The target was the head-to-tail adaptor.

Target sequence: MAAFLDVATFATWAKRPDWSSDPVATALLDLVADWIRERKPDLADDDQAARVVSFEVARDTLMYGDLGPFSQAEKRTAHSSRSYTLDRGVIEKFITDRHRRMLGISLRAAPRGHFPKCDY

Starting minibinder: SDEESRELVELRLYFNIKLAKEAYRERVRKIGRPSRRQKRRIAREIFRELRREMREDIRQGFPDPEERREVRKLIREALREAIRKLLQ

Folding the sequences together gives this model.
């Protein structure tokens, strides 16, 4: 159940060394991987489109998402360490049609997560 | 590292060009029978927007001006070649 993109590579790609040990970043990468695998369960673990989508979605969610009480300012005002429970909805705001096209996921709202073309 | 940052640029460039080609084909299909001039205009519009977006990403991701210039050259050359092949 590994993420498509490990947190160390994520931090390096984002040019944010502080993100390499951020438990929220790790949780976001796991959420994006779950989202992708639910719709494309047969993707290789090293799928490059999934790696890029994971980067963009996790980065945007971490920078601009509503993560509850753990804003940048609240972190600096010394909230204690607490477990984060992240709702799947936090990432969905940053998953775009471009991301769906990169992954070969249908743009139509399909109730069963079907693939447009199943066989060659 | 610089190699990892370069990897991201190359991956994003690859997928962005792929999607730009799909957008071009979709626009051409909607028109039905576009002239050569219309095809060139459509391709240039799509790839100009892509170039603008990628240049903004590079400015944020590569603070060293020489490194940034090299990456921007790589992007410009790749986009020019993609347009040339698409319009053949």
């Amino acid at each position: 159940m590994a993420a498509f993109l490990d947190v160390a590579t994520f931090a390096t790609w984002a040019k944010r060394p502080d993100w390499s040990s951020d438990p929220v970043a790790t949780a976001l990468l796991d959420l994006v991987a779950d989202w992708i695998r639910e719709r494309k369960p047969d993707l290789a673990d090293d799928d490059q489109a999934a790696r890029v989508v994971s980067f963009e979605v996790a980065r945007d969610t971490l920078m601009y998402g509503d993560l509850g009480p753990f804003s940048q300012a609240e972190k600096r005002t010394a909230h204690s360490s607490r477990s984060y429970t992240l709702d799947r909805g936090v990432i969905e705001k940053f998953i775009t049609d471009r991301h769906r096209r990169m992954l070969g996921i249908s743009l139509r709202a399909a109730p069963r997560g079907h693939f447009p073309k199943c066989d060659y | 590292s610089d190699e990892e940052s370069r990897e991201l640029v190359e991956l994003r460039l690859y997928f962005n060009i792929k999607l730009a080609k799909e957008a071009y084909r979709e626009r051409v299909r909607k028109i039905g029978r576009p002239s050569r001039r219309q095809k060139r205009r459509i391709a240039r519009e799509i790839f100009r927007e892509l170039r603008r977006e990628m240049r903004e990403d590079i400015r944020q991701g590569f603070p060293d001006p020489e490194e940034r210039r090299e990456v921007r050259k790589l992007i410009r050359e790749a986009l020019r070649e993609a347009i040339r092949k698409l319009l053949q």

Every structure and every effect on binding described here was computed, not measured.

The first mutant was Glu4→Lys/Arg12→Tyr. Glu4, in the binder's opening loop, lay against target Thr12 and made a backbone hydrogen bond to Trp13. Arg12, on the first helix, formed a salt bridge with target Glu56, close to the positive Arg59 and Arg98. The pair was predicted to impair binding severely. No reliable bound structure emerged, so the cause was unclear, though the tyrosine may have been too bulky.

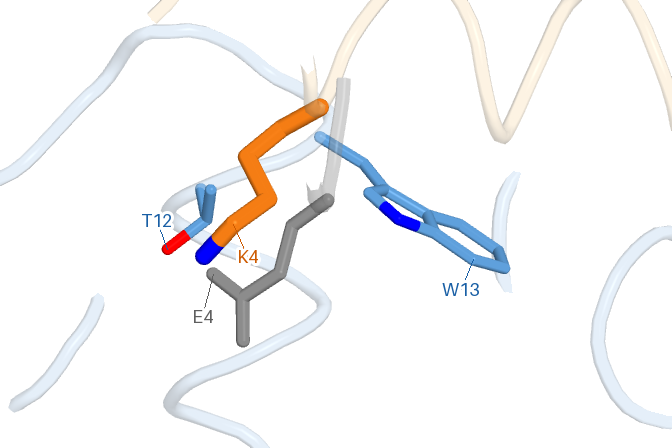
Glu4→Lys, with the old side chain in gray, the new one in orange, and target Thr12 and Trp13 in blue. These views use one predicted model apiece and draw its polar contacts as dashes; a bond that most other predictions lack is treated as absent in the text.

Next came Phe15→Leu/Phe62→Gln, again on the starting design. Phe15, on the first helix, covered target Gln48, Ala49, Val52 and Met102, while Phe62, in a loop, grazed target Lys15. This mutant was expected to reduce affinity. Gln62 still brushed the lysine, but Leu15 no longer reached Gln48, perhaps leaving that patch less well filled.

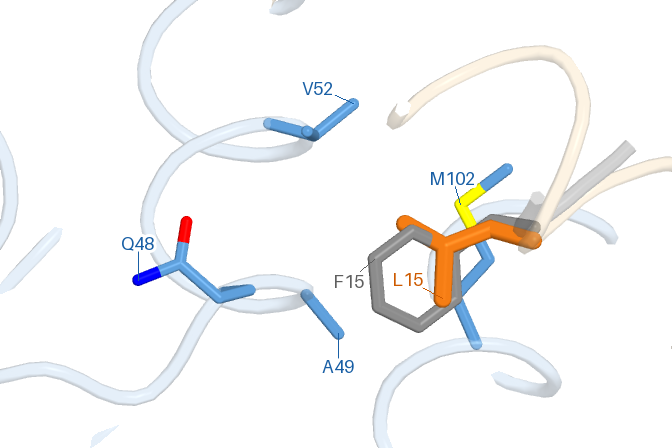
Phe15→Leu beside target Gln48, Ala49, Val52 and Met102.

In Leu8→Ile/Lys18→Arg/Lys85→Glu, only the first-helix leucine had held steady contacts, with target Trp13 and Phe55. The combination was predicted to improve binding and became the best design so far. Ile8 kept both aromatic partners, Arg18 just reached target Met102, and Glu85, on the third helix, stayed clear. Binder Ser5 shifted its hydrogen bond to the backbone of target Thr12, and binder Asp57 paired with target Arg59. A subtle reseating may have helped, but no single edit could be credited.

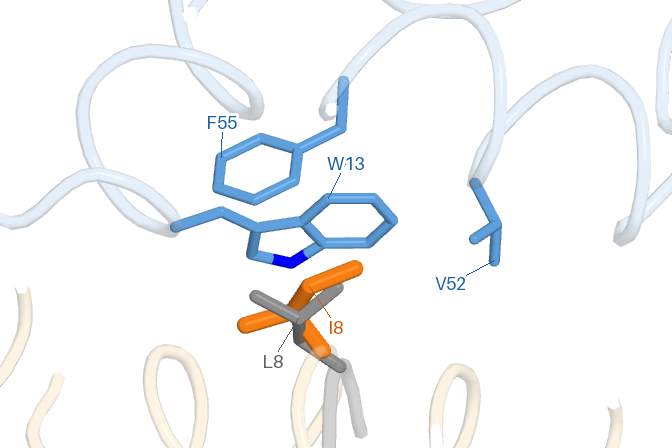
Leu8→Ile with target Trp13, Val52 and Phe55.

On that background, Arg12→Thr/Leu50→Val replaced the arginine paired with target Glu56 and a second-helix leucine with no lasting contact. Predicted binding was essentially unchanged. The threonine skimmed target Val52, Glu56 and Arg98, while Val50 met target Tyr120 and Ile8 reached Val52. Losing the salt bridge may have been offset by relieving repulsion from target Arg59.

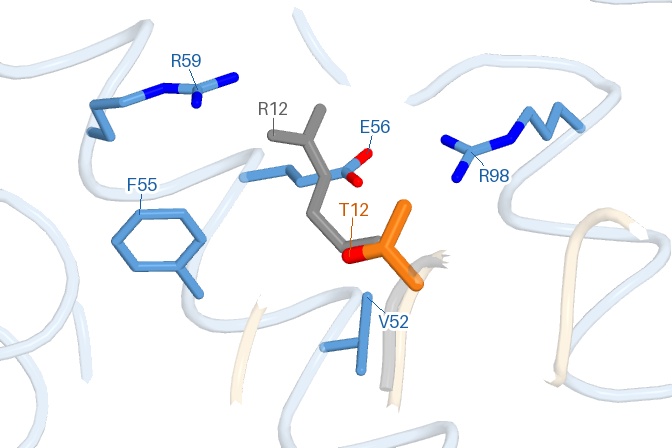
Arg12→Thr among target Val52, Phe55, Glu56, Arg59 and Arg98.

Glu7→Gln/Glu53→Gly removed two acids. Glu7, on the first helix, had rested against target Trp13, and Glu53, on the second, had brushed target Arg98 and Cys118. By the model, this mutant was far less likely to bind. The binder shifted, Gln7 only grazed the tryptophan, Gly53 held no contact, and binder Leu19 left target Met102. Glycine may have loosened the helix, and the lost charges may have mattered near the target's arginines.

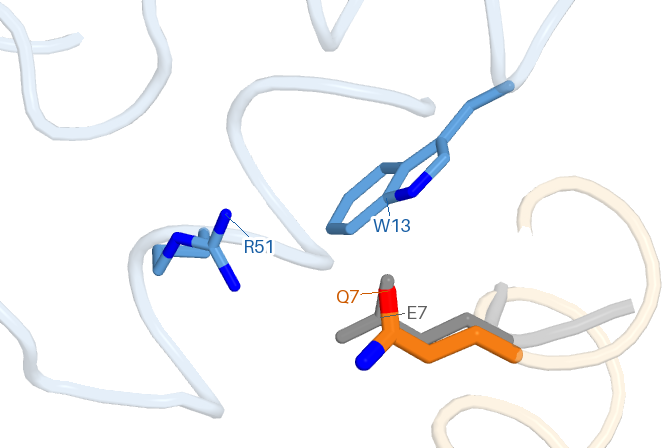
Glu7→Gln near target Trp13 and Arg51.

Leu11→Phe/Leu19→Met/Gln60→Lys changed three contact residues. Leu11 had touched target Trp13 and Val52, Leu19 had nestled among target Arg98, Arg101 and Met102, and Gln60 had hydrogen-bonded to target Tyr64. The edits were predicted to diminish binding sharply. The binder could not be placed with confidence; one possibility was that phenylalanine crowded the tryptophan.

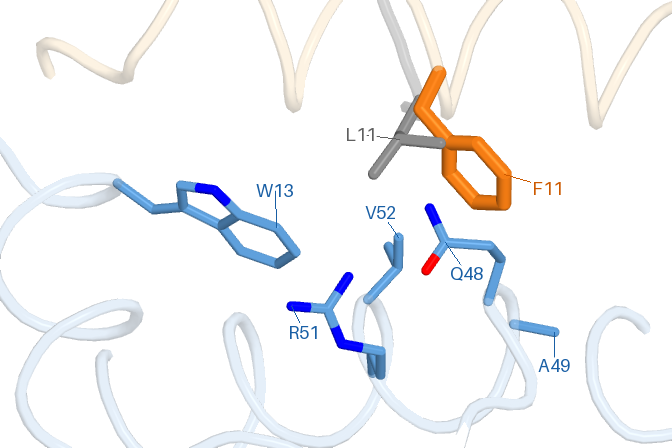
Leu11→Phe with target Trp13, Gln48, Ala49, Arg51 and Val52.

Glu7→Phe/Arg12→His put rings in place of the glutamate against target Trp13 and the arginine bridging to target Glu56. A large reduction in affinity was expected. There was no trustworthy complex to inspect, but rigid rings may have fitted poorly where flexible, charged side chains had been.

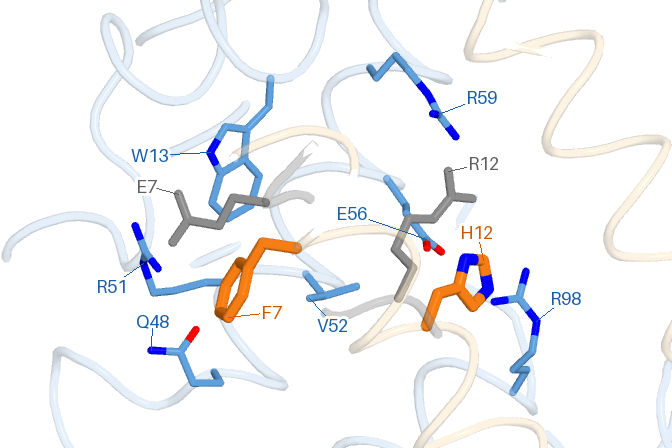
Glu7→Phe/Arg12→His near target Trp13, Arg51, Val52, Glu56 and Arg59.

Then came Glu4→Leu/Arg12→Trp/Phe15→Pro. The old residues had contacted the target at Thr12, at Glu56 and across the patch around Val52, respectively. This mutant was predicted to impair binding greatly, and it yielded no dependable pose. Proline, which lacks the backbone hydrogen a helix needs, probably disturbed the first helix, and tryptophan may have been too large.

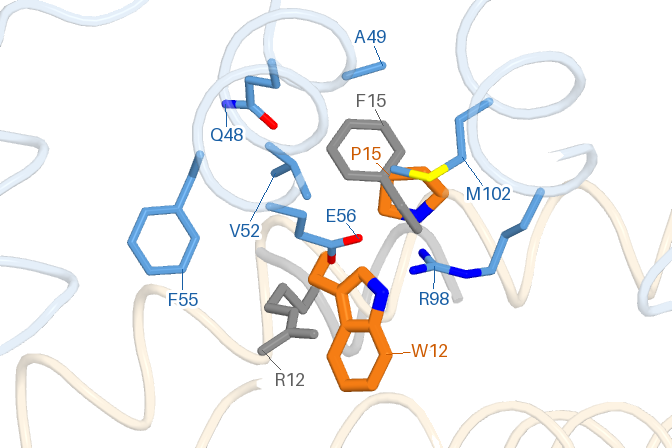
Arg12→Trp/Phe15→Pro facing target Ala49, Val52, Glu56, Arg98 and Met102.

Arg12→Thr/Ala23→Asp/Glu53→Met replaced the partner of target Glu56, a first-helix alanine against target Tyr120, and the glutamate grazing target Arg98 and Cys118. It was predicted to boost binding, and all three edits were carried forward. Asp23 formed a salt bridge with target Arg101, the threonine lightly met target Val52 and Glu56, and Met53 brushed target Arg98. Binder Glu7 also paired with target Arg51, and Ile8 reached Val52. Since the threonine had earlier appeared in a neutral mutant, the Asp23 bridge was a plausible, though unproven, contributor.

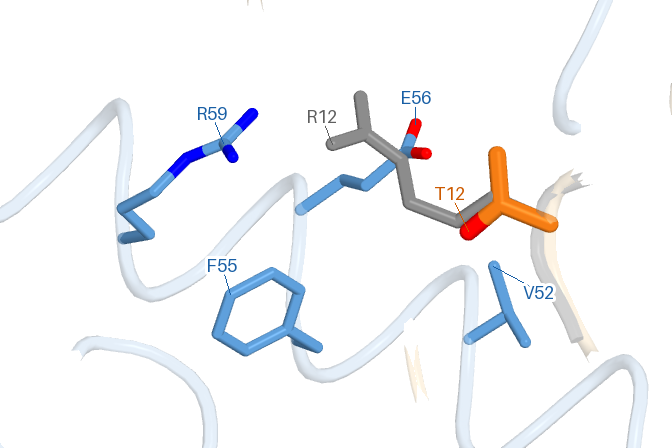
Arg12→Thr beside target Val52, Phe55, Glu56 and Arg59.

The next mutant was Ile8→Leu/Asn16→Ala/Pro63→Gly. Ile8 had spanned target Trp13, Val52 and Phe55, Asn16 had hydrogen-bonded to target Arg98, and the loop proline had skimmed target Lys15. The model made this one less likely to bind. Leu8 lost Val52, Ala16 merely grazed target Tyr120, and Gly63 had no stable partner. Thinner packing and the missing hydrogen bond could each have contributed.

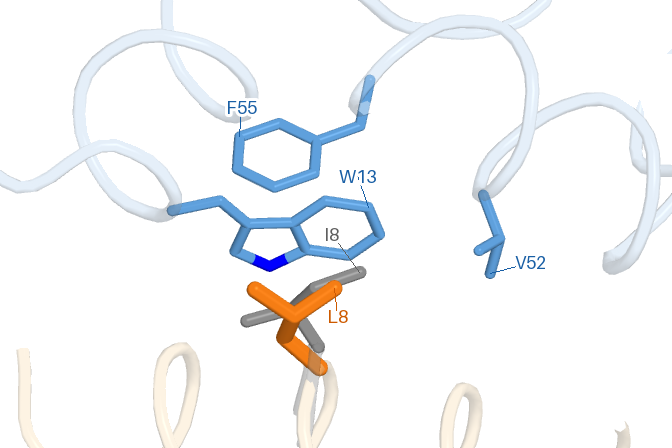
Ile8→Leu against target Trp13, Val52 and Phe55.

Farther along the first helix, Leu19→Ser/Glu22→Arg altered the leucine lying among target Arg98, Arg101 and Met102 and a glutamate salt-bridged to Arg101. It was expected to reduce affinity drastically. Ser19 and Arg22 hydrogen-bonded to the target backbone at Arg98 and Arg101, respectively. Those bonds apparently could not repay the loss of nonpolar packing and a complementary charge.

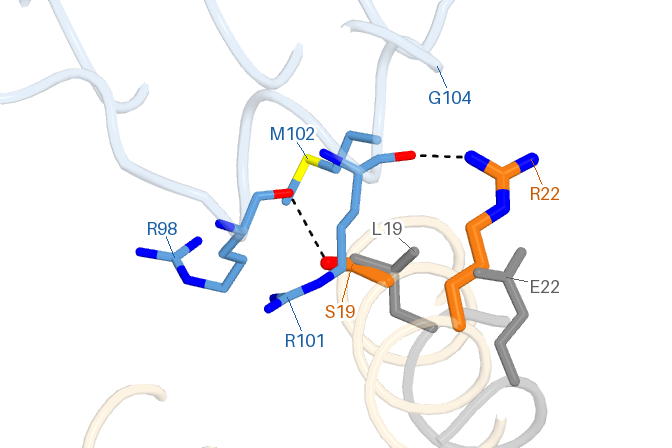
Leu19→Ser/Glu22→Arg with target Arg98, Arg101, Met102 and Gly104.

Glu4→Leu/Ile8→Leu exchanged the glutamate at target Thr12 and Trp13 and the isoleucine at target Trp13, Val52 and Phe55. Predicted affinity stayed about level, and neither edit was kept. Leu4 reached target Phe55 and made a backbone hydrogen bond to Lys15, while binder Ser5 paired backbones with target Trp13. However, Leu8 lost Val52 and binder Glu7 lost its salt bridge, so gains and losses may have cancelled.

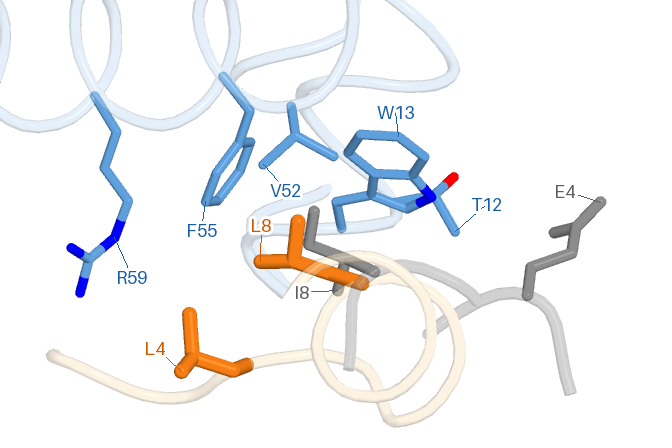
Glu4→Leu/Ile8→Leu among target Thr12, Trp13, Val52, Phe55 and Arg59.

In Glu4→Lys/Asp23→Glu/Gln60→Met, the same loop glutamate changed along with the aspartate bridging to target Arg101 and the glutamine bonded to target Tyr64. The set was predicted to diminish binding. Lys4 stayed on target Thr12 without the bond to Trp13, Glu23 only brushed Arg101, and Met60 leaned on target Met63 and Tyr64. Each edit gave up a polar interaction, which probably explained the decline.

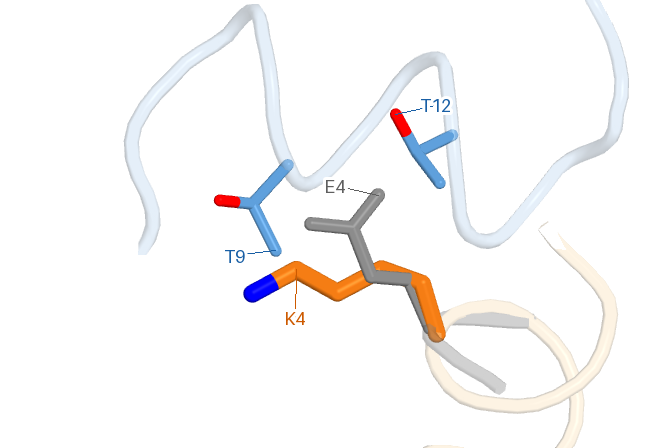
Glu4→Lys near target Thr9 and Thr12.

Glu4→Leu/Phe15→Gln again replaced the glutamate at target Thr12 and Trp13, now with the phenylalanine covering target Gln48, Ala49, Val52 and Met102. This pair was expected to enhance affinity and became the best design so far. Leu4 again engaged target Phe55 and Lys15, binder Ser5 paired backbones with target Trp13, and Gln15 kept all of the ring's partners except Gln48. The rearranged loop may have paid off because Ile8 was retained, although the glutamine could also have helped. Its contacts matched those of the earlier Leu15, so they did not explain any preference.

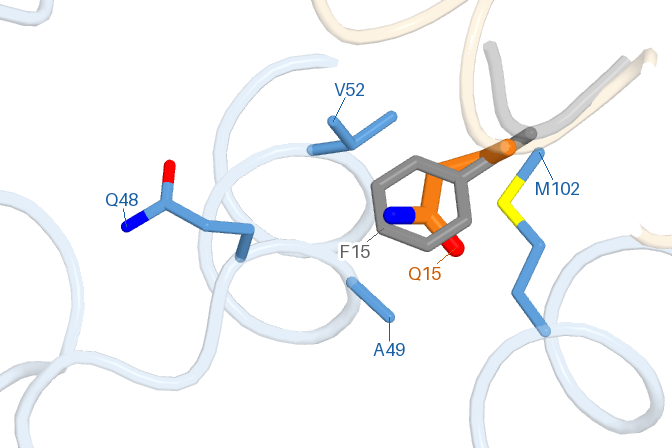
Phe15→Gln beside target Gln48, Ala49, Val52 and Met102.

Ser1→Val/Glu22→Met/Asp23→Trp followed. Ser1 had made a backbone hydrogen bond to target Arg16, both acids had bridged to target Arg101, and Asp23 had also touched target Tyr120. By the model, binding became much less likely. No convincing complex was found, and removing both charge partners of Arg101 was a reasonable suspect.

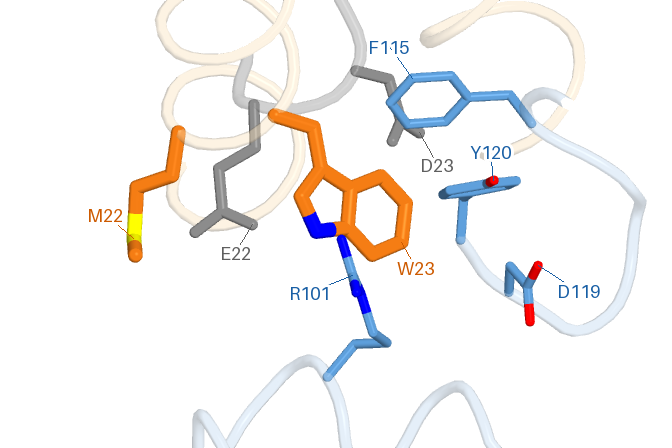
Glu22→Met/Asp23→Trp with target Arg101, Phe115, Asp119 and Tyr120.

Leu4→Asn/Ile8→Ala/Glu22→Tyr changed both aliphatic residues on target Phe55, along with one acid paired with target Arg101. It was predicted to impair binding heavily. The binder moved: Asn4 settled at target Thr12, Ala8 kept only target Trp13, and Tyr22 scarcely reached the arginine. The backbone pairing of binder Ser5 also vanished, suggesting that nonpolar packing had helped hold the loop in place.

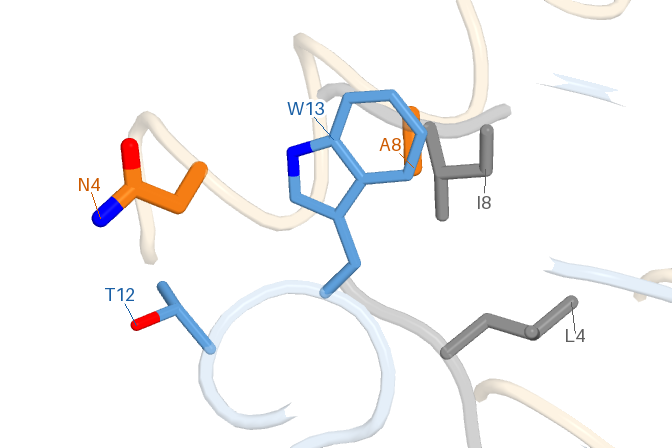
Leu4→Asn/Ile8→Ala near target Thr12 and Trp13, with the old binder laid onto the new pose.

Glu3→Phe/Asp57→Asn replaced a loop glutamate lying along target Lys15 and a second-helix aspartate that by then had no steady partner. The edits were expected to reduce affinity. Phe3 made only glancing contacts with target Trp13, Ala14, Lys15 and Arg59, and Asn57 remained unengaged. Acids probably suited this positive neighborhood better.

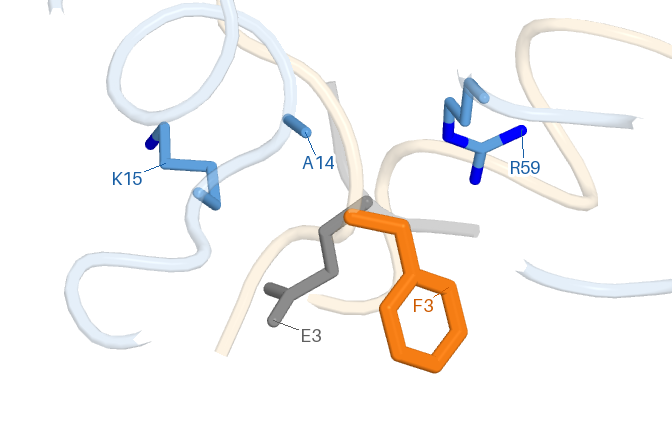
Glu3→Phe beside target Ala14, Lys15 and Arg59.

Leu4→Glu/Leu50→Met changed the leucine engaging target Phe55 and Lys15 and another that grazed target Arg98. This mutant was predicted to diminish binding. The pose shifted, Glu4 returned to target Thr12 and Trp13, binder Ser5 lost its backbone pairing, and Met50 found no lasting contact. That fitted a role for Leu4 in seating the loop, though the second edit prevented a clean test.

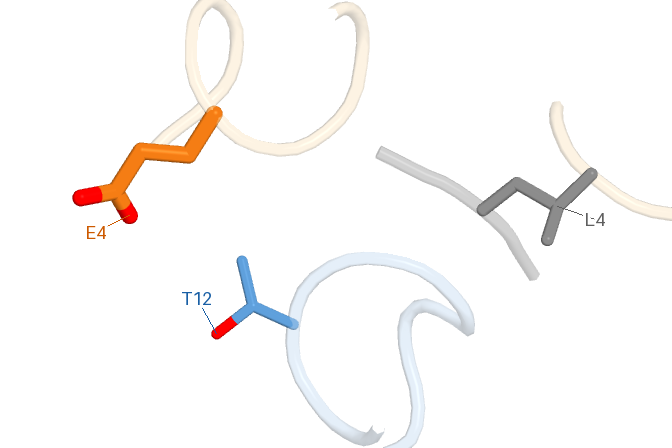
Leu4→Glu near target Thr12, with the old binder laid onto the new pose.

The best design overall therefore carried Glu4→Leu/Leu8→Ile/Arg12→Thr/Phe15→Gln/Lys18→Arg/Ala23→Asp/Glu53→Met/Lys85→Glu. Together these were predicted to improve binding greatly over the start, with a confidently modelled interface.

Final minibinder: SDELSREIVELTLYQNIRLAKEDYRERVRKIGRPSRRQKRRIAREIFRELRRMMREDIRQGFPDPEERREVRKLIREALREAIRELLQ

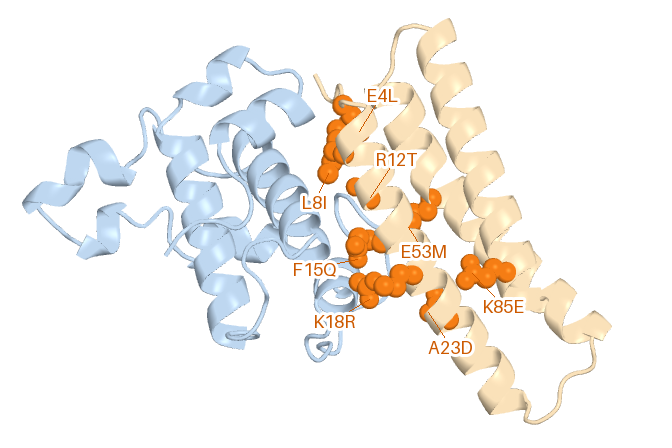
The whole final complex, with the target in pale blue, the binder in pale orange, and side chains that differ from the start as orange spheres.

So what did this target want? Because edits always came in groups, the lessons were inferences. The predictions favored medium-sized aliphatic side chains over target Trp13, Val52 and Phe55, supplied by binder Leu4, Ile8 and Leu11, with the opening loop hydrogen-bonded along the target and acids kept at positions 3 and 7. Binder position 12 accommodated a small threonine, and position 15 did not need a ring. Farther along, the predictions favored Asn16 bonding to target Arg98, Leu19 against target Arg98, Arg101 and Met102, and both Glu22 and Asp23 pairing with Arg101. From the second helix, Met53 added contact with target Arg98 and Tyr120.

The predictions went against mutants with rings at binder positions 3, 7, 11 or 12, lysine at 4, small side chains at 8 or 19, proline or glycine within the contacting helices, or the loss of the acids facing target Arg101.